# A nanobody against an iron–sulfur cluster biogenesis protein

A phenylalanine on a strand, close to a tyrosine and a second phenylalanine, gives this site its aromatic character. Our target was an FeS cluster biogenesis domain-containing protein from Chlamydiota, and our binder a nanobody. Every structure and binding verdict here came from computation, with nothing measured.

Target sequence: MSITARAAKKYLDILQEDGKPGWGIRFEERMAGCSGFEYVLDFSEKAEENDEVFVSNGIEIHVEKNMVPRLLGSEIDYVDGLQGAGFKISNPNVRSSCGCGSSHNY

Starting nanobody, numbered sequentially along its chain: DVQLQESGGGSVQAGGSLTLSCTASGLISSSYALGWYRQAPGKERELIATILTDNIPKYKDSVQGRFIITRDNTGDNTKSTVTLQMNRLKPEDTAVYYCNTWDLLRSEHTWGQGTRVTVSS

Co-folded model of the target and the binder:
């Protein structure tokens, strides 16, 4: 589990503006639509008992232990452009979504 | 939950101007971004202008120099108003314009109902 330097800088800026110094980032995967998956990031004040903690570029990444095998090797990046700003996750083992997954369109 | 109120739009002759406005409320952190998309008849919805928490606007080339996006936070980051000033309008700007907010962390978008803009030649 890793986060790029630019994503870490952006996340630290967000934490500072929100008054959350020292918070980590929660990284998880959940099912969305039929057989599809989506990555979810959230603020995480502290690691929970069932978490594995990864440290990258000064950020604690909190992942539930049972999710680690699926998410290991993922990288959190940040893009800032007209294609859509936001945190982007890459995983070398990306799986396809089924073509009927319209459950979260917009 | 984030809630959006859109206003503005309508019909105008080529070369005219219109102002769209969108107030987003229910924002709980600085991780939210705001933008305007448009969808012309028979085309895909496209992002045309965005403004992030650093208040630096970015534009699609087709509107650069003609459209101005501004963001006004009302002092506590739970409410933001984003405005799109559209100048020197062309018939190809005819579209439904959508305000959009999205959470940069959770990748969750909230969409306005859409505001029709018609530019007559």
């Amino acid at each position: 589990m890793s986060i790029t330097a630019r994503a870490a800088k952006k996340y630290l800026d967000i934490l500072q503006e929100d008054g959350k110094p020292g918070w980590g980032i929660r990284f998880e995967e959940r099912m969305a639509g039929c057989s599809g998956f989506e990555y979810v990031l959230d603020f995480s004040e502290k690691a929970e008992e069932n978490d594995e903690v990864f440290v990258s570029n000064g950020i604690e990444i909190h992942v539930e232990k049972n999710m680690v095998p699926r998410l290991l090797g993922s990288e959190i990046d940040y893009v800032d452009g007209l294609q859509g700003a936001g945190f982007k996750i890459s995983n070398p083992n990306v799986r396809s979504s089924c073509g009927c997954g319209s459950s979260h369109n917009y | 939950d984030v809630q959006l109120q859109e206003s503005g739009g309508g019909s105008v002759q080529a070369g005219g101007s219109l102002t769209l406005s969108c107030t987003a409320s229910g924002l709980i952190s600085s991780s939210y971004a705001l933008g305007w998309y448009r969808q012309a008849p028979g085309k895909e919805r496209e992002l045309i202008a965005t403004i992030l928490t650093d208040n630096i606007p970015k534009y699609k080339d087709s509107v650069q120099g003609r459209f101005i996006i501004t963001r006004d936070n009302t002092g506590d980051n739970t409410k933001s108003t984003v405005t799109l000033q559209m100048n020197r309008l062309k018939p190809e700007d005819t579209a439904v314009y959508y305000c959009n907010t999205w959470d940069l962390l959770r990748s969750e978008h909230t969409w306005g109902q859409g505001t029709r803009v018609t530019v007559s030649s």

At the outset, the binder's CDR1 met target Ile14, Glu17, Asp18 and Phe43, while CDR2 lay near target Asp80 and Leu82. CDR3 reached the target's aromatic patch and formed salt bridges with its Asp42 and Arg30. Each trial altered the best design so far, which I'll call the reference.

## Trial 1: Ser31→Lys

The way I see it, Ser31→Lys was a gain for predicted binding. In CDR1, the serine had touched target Ile14; the lysine lay against Phe43 instead, plausibly because its long stem suited an aromatic face. Binder Ser29 left Phe43 and hydrogen-bonded to target Asp18, while binder Ser30 and Thr53 gained bonds to the same helix. This became the reference.

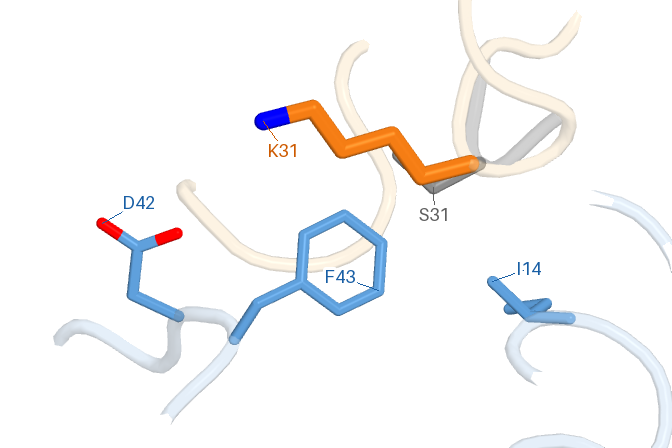
Ser31→Lys near target Ile14, Asp42 and Phe43, with the old side chain gray, the new one orange and target residues blue. Here and below, any dashes link polar atoms that lie close in one sampled model; the text follows the consensus of the predictions, so the two can differ.

## Trial 2: Leu105→Ile

Leu105→Ile brought a loss in predicted affinity. This CDR3 leucine had nestled among target Tyr11, Leu41, Asp42, Phe43 and Phe87, with a backbone-to-backbone hydrogen bond to Leu41. Isoleucine kept the hydrophobic neighbors but lost that bond and the Asp42 contact. Branching closer to the backbone may have seated the loop differently.

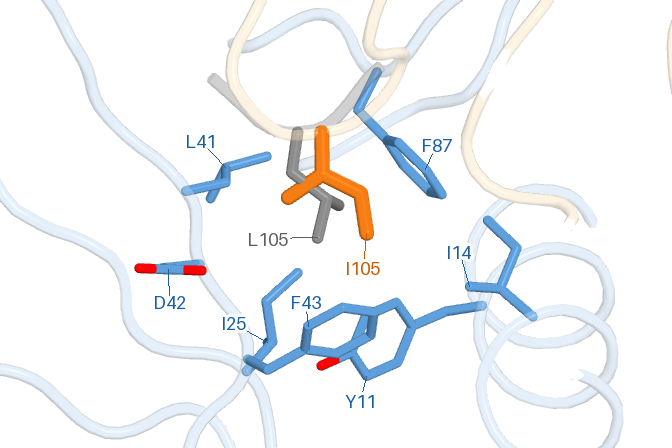
Leu105→Ile among target Tyr11, Leu41, Phe43 and Phe87.

## Trial 3: Ser30→Asn

Versus the reference, Ser30→Asn was predicted to bind worse. The CDR1 serine had hydrogen-bonded to target Glu17, Asp18 and the backbone of Ile14. Asparagine kept Asp18, but lost Ile14 and bonded to Glu17's backbone instead of its side chain. I suspect a small hydroxyl fitted this helix more snugly.

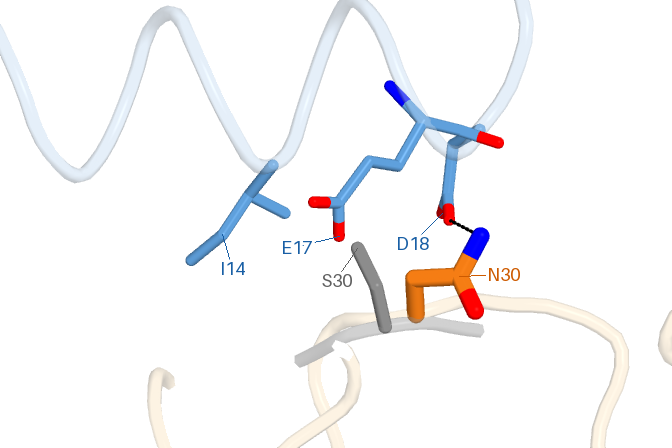
Ser30→Asn beside target Ile14, Glu17 and Asp18.

## Trial 4: Ser29→Val

To my eye, Ser29→Val was a large loss for modelled binding. The CDR1 serine had hydrogen-bonded to target Asp18, which valine's side chain cannot do. That may have mattered, but the variant could not be placed reliably, so its contacts were unknown.

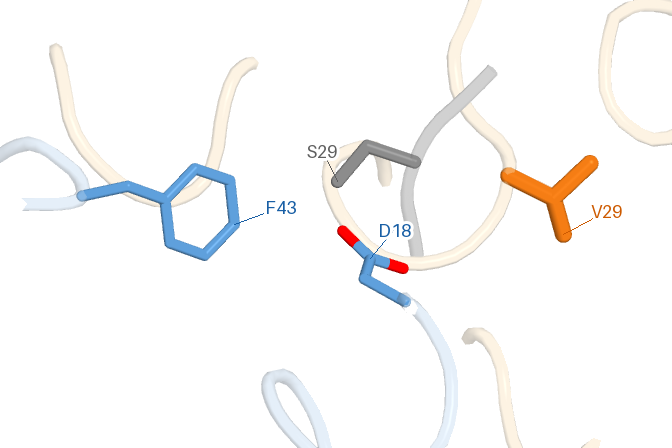
Ser29→Val laid onto the earlier design's pose, near target Asp18 and Phe43.

## Trial 5: Leu105→Val

With Leu105→Val, predicted affinity fell steeply. The shorter side chain no longer reached target Phe87, and the backbone bond to Leu41 vanished again. Binder Ser30 also lost its bonds to target Ile14 and Asp18, suggesting that a poor fit in CDR3 could unsettle CDR1.

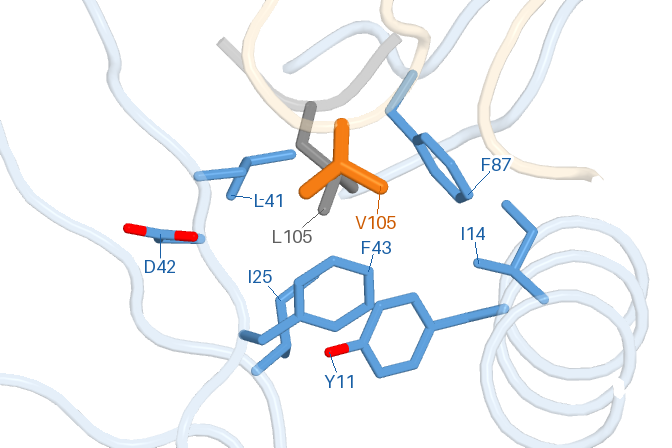
Leu105→Val among target Tyr11, Leu41, Phe43 and Phe87.

## Trial 6: Trp102→Leu

Against the reference, Trp102→Leu was predicted to bind about equally well. The CDR3 tryptophan had hydrogen-bonded to the backbone of target Ala85, which leucine only grazed. Binder Ser30 also let go of target Glu17. Apparently neither bond was essential, and the reference stayed.

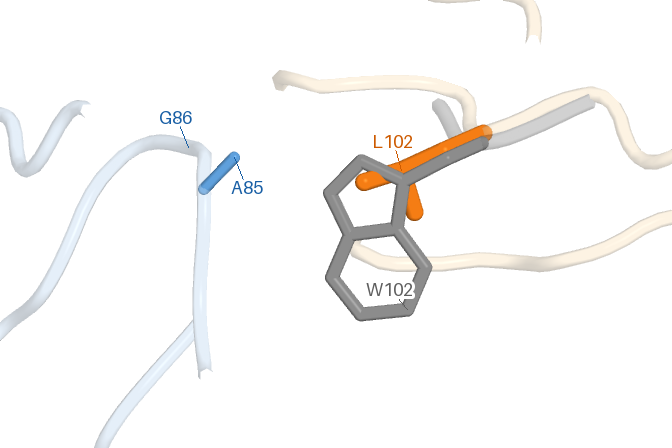
Trp102→Leu beside target Ala85 and Gly86.

## Trial 7: Lys58→Tyr

I read Lys58→Tyr as a non-event for predicted binding. This CDR2 lysine had formed a salt bridge with target Asp80 at the start, but in the reference only brushed Asp80 and Leu82. Tyrosine rested against target Gly81 and Leu82 without evident benefit, so we kept lysine.

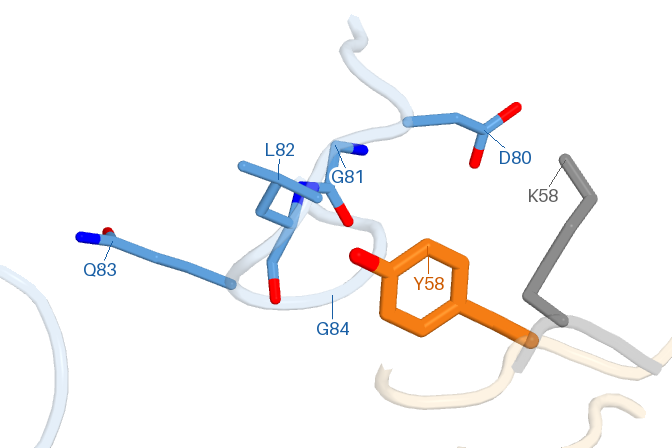
Lys58→Tyr near target Asp80, Gly81 and Leu82.

## Trial 8: Leu105→Glu

Leu105→Glu gave a large loss in predicted affinity. No trustworthy complex emerged. Leucine had occupied a largely hydrophobic patch next to target Asp42, where a carboxylate would probably have paid heavily for shedding its water.

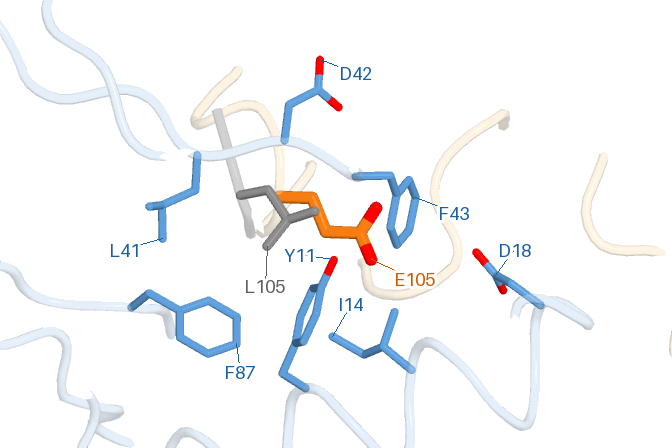
Leu105→Glu laid onto the earlier design's pose, near target Tyr11, Leu41, Asp42 and Phe43.

## Trial 9: Ser30→His + Leu105→Phe + Arg106→Lys

Compared with the reference, Ser30→His + Leu105→Phe + Arg106→Lys was expected to bind worse. Histidine kept target Asp18 but lost the hydrogen bonds to Ile14 and Glu17. Phenylalanine retained leucine's neighbors without the backbone bond to Leu41. In CDR3, lysine gave up arginine's Val40 contact and Asp42 salt bridge, yet stayed near the target's positively charged Arg30. Any of these swaps could have contributed.

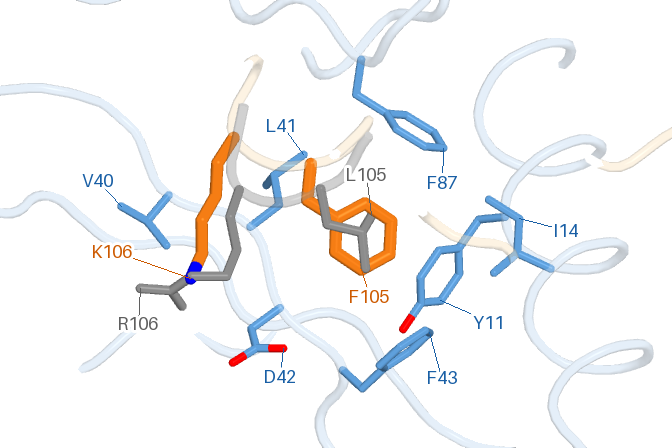
Leu105→Phe + Arg106→Lys near target Val40, Leu41, Asp42 and Phe43.

## Trial 10: Ser30→Asp + Lys31→Val + Arg106→Leu

As I see it, Ser30→Asp + Lys31→Val + Arg106→Leu was a major loss for predicted binding. The complex was too uncertain to interpret. In the old arrangement, aspartate would have faced the target's acidic Glu17 and Asp18, valine might have fallen short of Phe43, and leucine could not have formed a salt bridge with Asp42. We could not single out a cause.

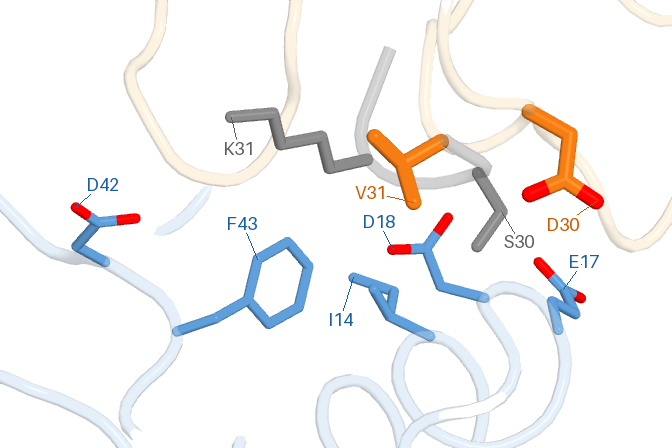
Ser30→Asp + Lys31→Val near target Glu17, Asp18 and Phe43.

## Trial 11: Leu104→Trp

For Leu104→Trp, predicted affinity dropped sharply. This CDR3 leucine had sat against target Ala85 and Phe87. The variant found no dependable placement, perhaps because the space could not accommodate a broad, rigid ring.

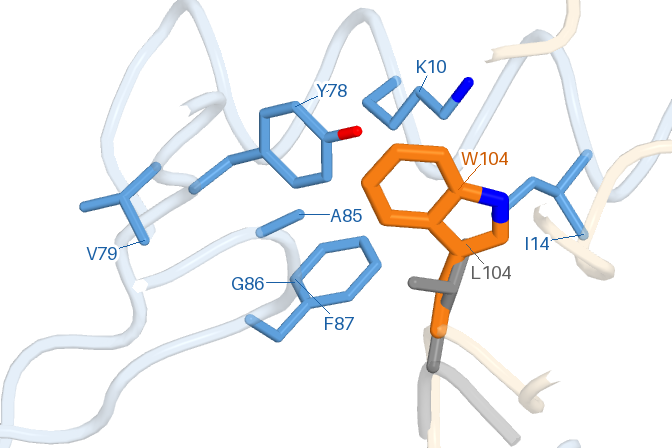
Leu104→Trp near target Tyr78, Ala85 and Phe87.

## Trial 12: Thr53→His

Versus the reference, Thr53→His bound about as well in the prediction. The CDR2 threonine had hydrogen-bonded to target Glu17, whereas histidine merely skimmed Lys10, Ile14 and Glu17. Binder Ser30 lost its Glu17 bond too, so bonding to this glutamate seemed dispensable. Threonine stayed.

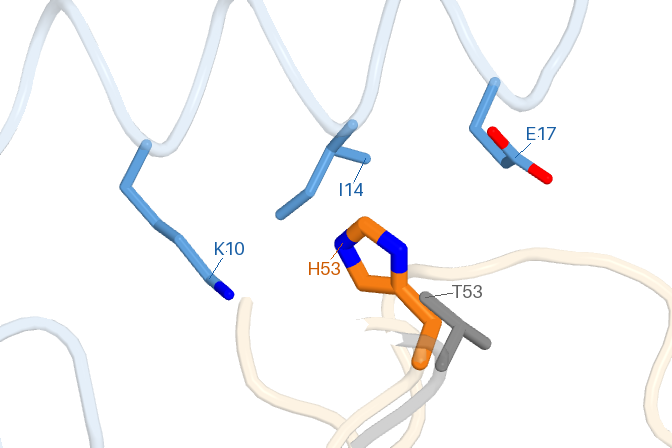
Thr53→His near target Lys10, Ile14 and Glu17.

## Trial 13: Ile28→Thr + Leu52→Gln + Lys58→Arg

My reading is that Ile28→Thr + Leu52→Gln + Lys58→Arg was a gain for computed binding. In CDR1, position 28 made no lasting target contact before or after. In CDR2, leucine had only grazed target Lys10 and Tyr78, while glutamine's amide hydrogen-bonded to both. Arginine turned a faint contact with target Asp80 into a salt bridge.

The CDR2 contacts offered a plausible explanation, though no swap was tested alone. All three entered the reference.

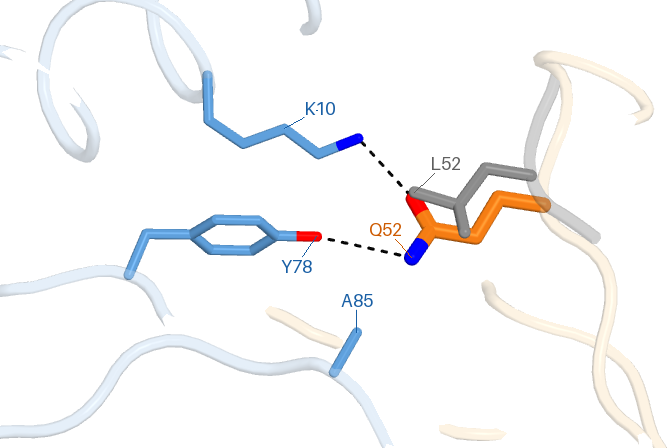
Leu52→Gln near target Lys10, Tyr78 and Ala85.

## Trial 14: Ser107→Tyr

Ser107→Tyr meant a loss in predicted affinity. The CDR3 serine had had no consistent partner on the target. Tyrosine leaned on target Gly86, as binder Leu104 now did too. Those added contacts did not explain the decline.

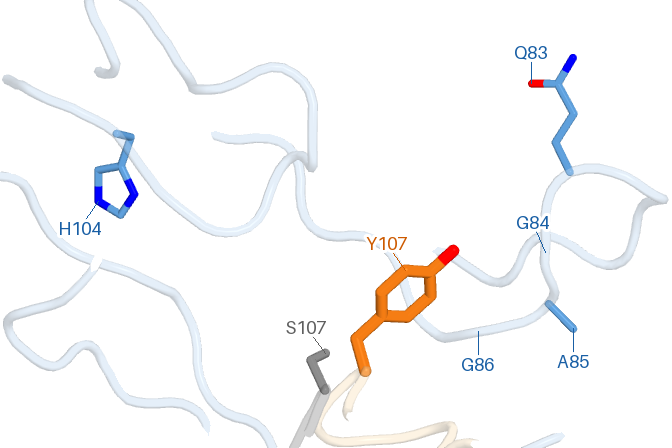
Ser107→Tyr near target Ala85, Gly86 and His104.

## Trial 15: Leu104→Tyr

Against the reference, Leu104→Tyr was predicted to bind far worse. Leucine had touched target Phe87; tyrosine also reached Tyr78, Ala85 and Gly86. Touching more of the target was no guarantee of a better fit. Taken with the tryptophan, this suggested that large aromatics were awkward here.

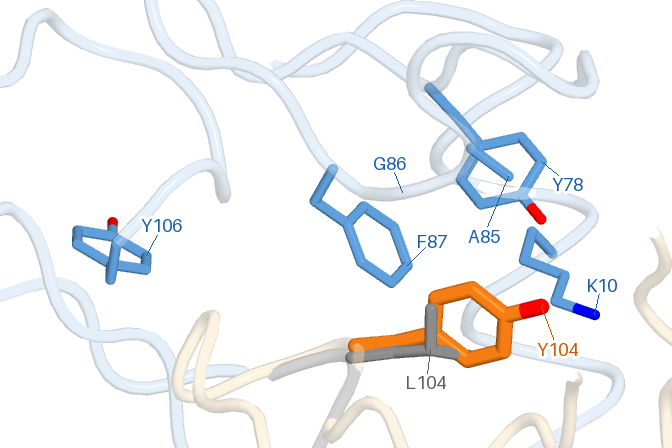
Leu104→Tyr among target Tyr78, Ala85, Gly86 and Phe87.

## Trial 16: Ser107→Asn

The way I see it, Ser107→Asn was a gain for predicted binding. Where serine had made no steady contact, asparagine lightly touched target Arg30 and Ser102. Elsewhere, binder Gln52 gained a hydrogen bond to the backbone of target Ala85, and binder Trp102 settled against Ala85 and Gly86. The benefit may therefore have been indirect. We kept this swap.

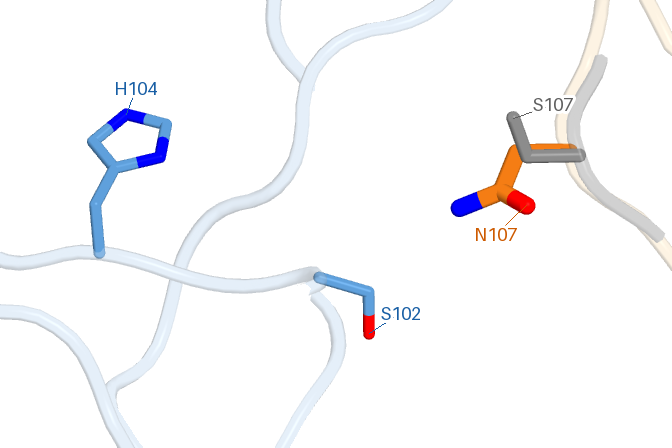
Ser107→Asn near target Ser102 and His104.

## The final design

The best design carried Ile28→Thr + Ser31→Lys + Leu52→Gln + Lys58→Arg + Ser107→Asn. It was predicted to bind far better than the start, with a confidently modelled interface.

Final sequence: DVQLQESGGGSVQAGGSLTLSCTASGLTSSKYALGWYRQAPGKERELIATIQTDNIPRYKDSVQGRFIITRDNTGDNTKSTVTLQMNRLKPEDTAVYYCNTWDLLRNEHTWGQGTRVTVSS

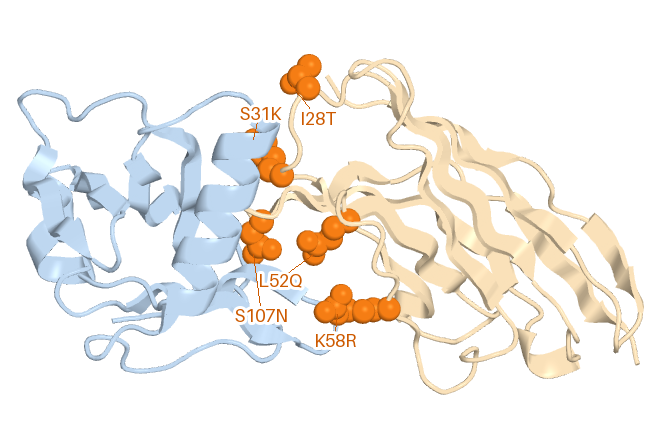
The final complex, with the target pale blue, the binder pale orange and side chains that differ from the start as orange spheres.

## What this target wants

The predictions favored a precisely shaped hydrophobic center. Binder Leu105 sat among target Tyr11, Phe43 and Phe87 and bonded to Leu41's backbone, with binder Leu104 alongside on Phe87. They argued against beta-branching or a negative charge at 105, and against large aromatics at 104.

In CDR1, they favored serines at 29 and 30 facing target Asp18, and a long lysine at 31 against Phe43. In CDR2, they favored Gln52 toward target Lys10 and Tyr78 and Arg58 toward Asp80, although only as a package with Thr28.

Binder Arg106 and Glu108 kept salt bridges with target Asp42 and Arg30, respectively, but neither was tested alone. Positions 53 and 102 tolerated the swaps tried. At 107, the predictions favored a modest polar asparagine and disfavored a bulky tyrosine.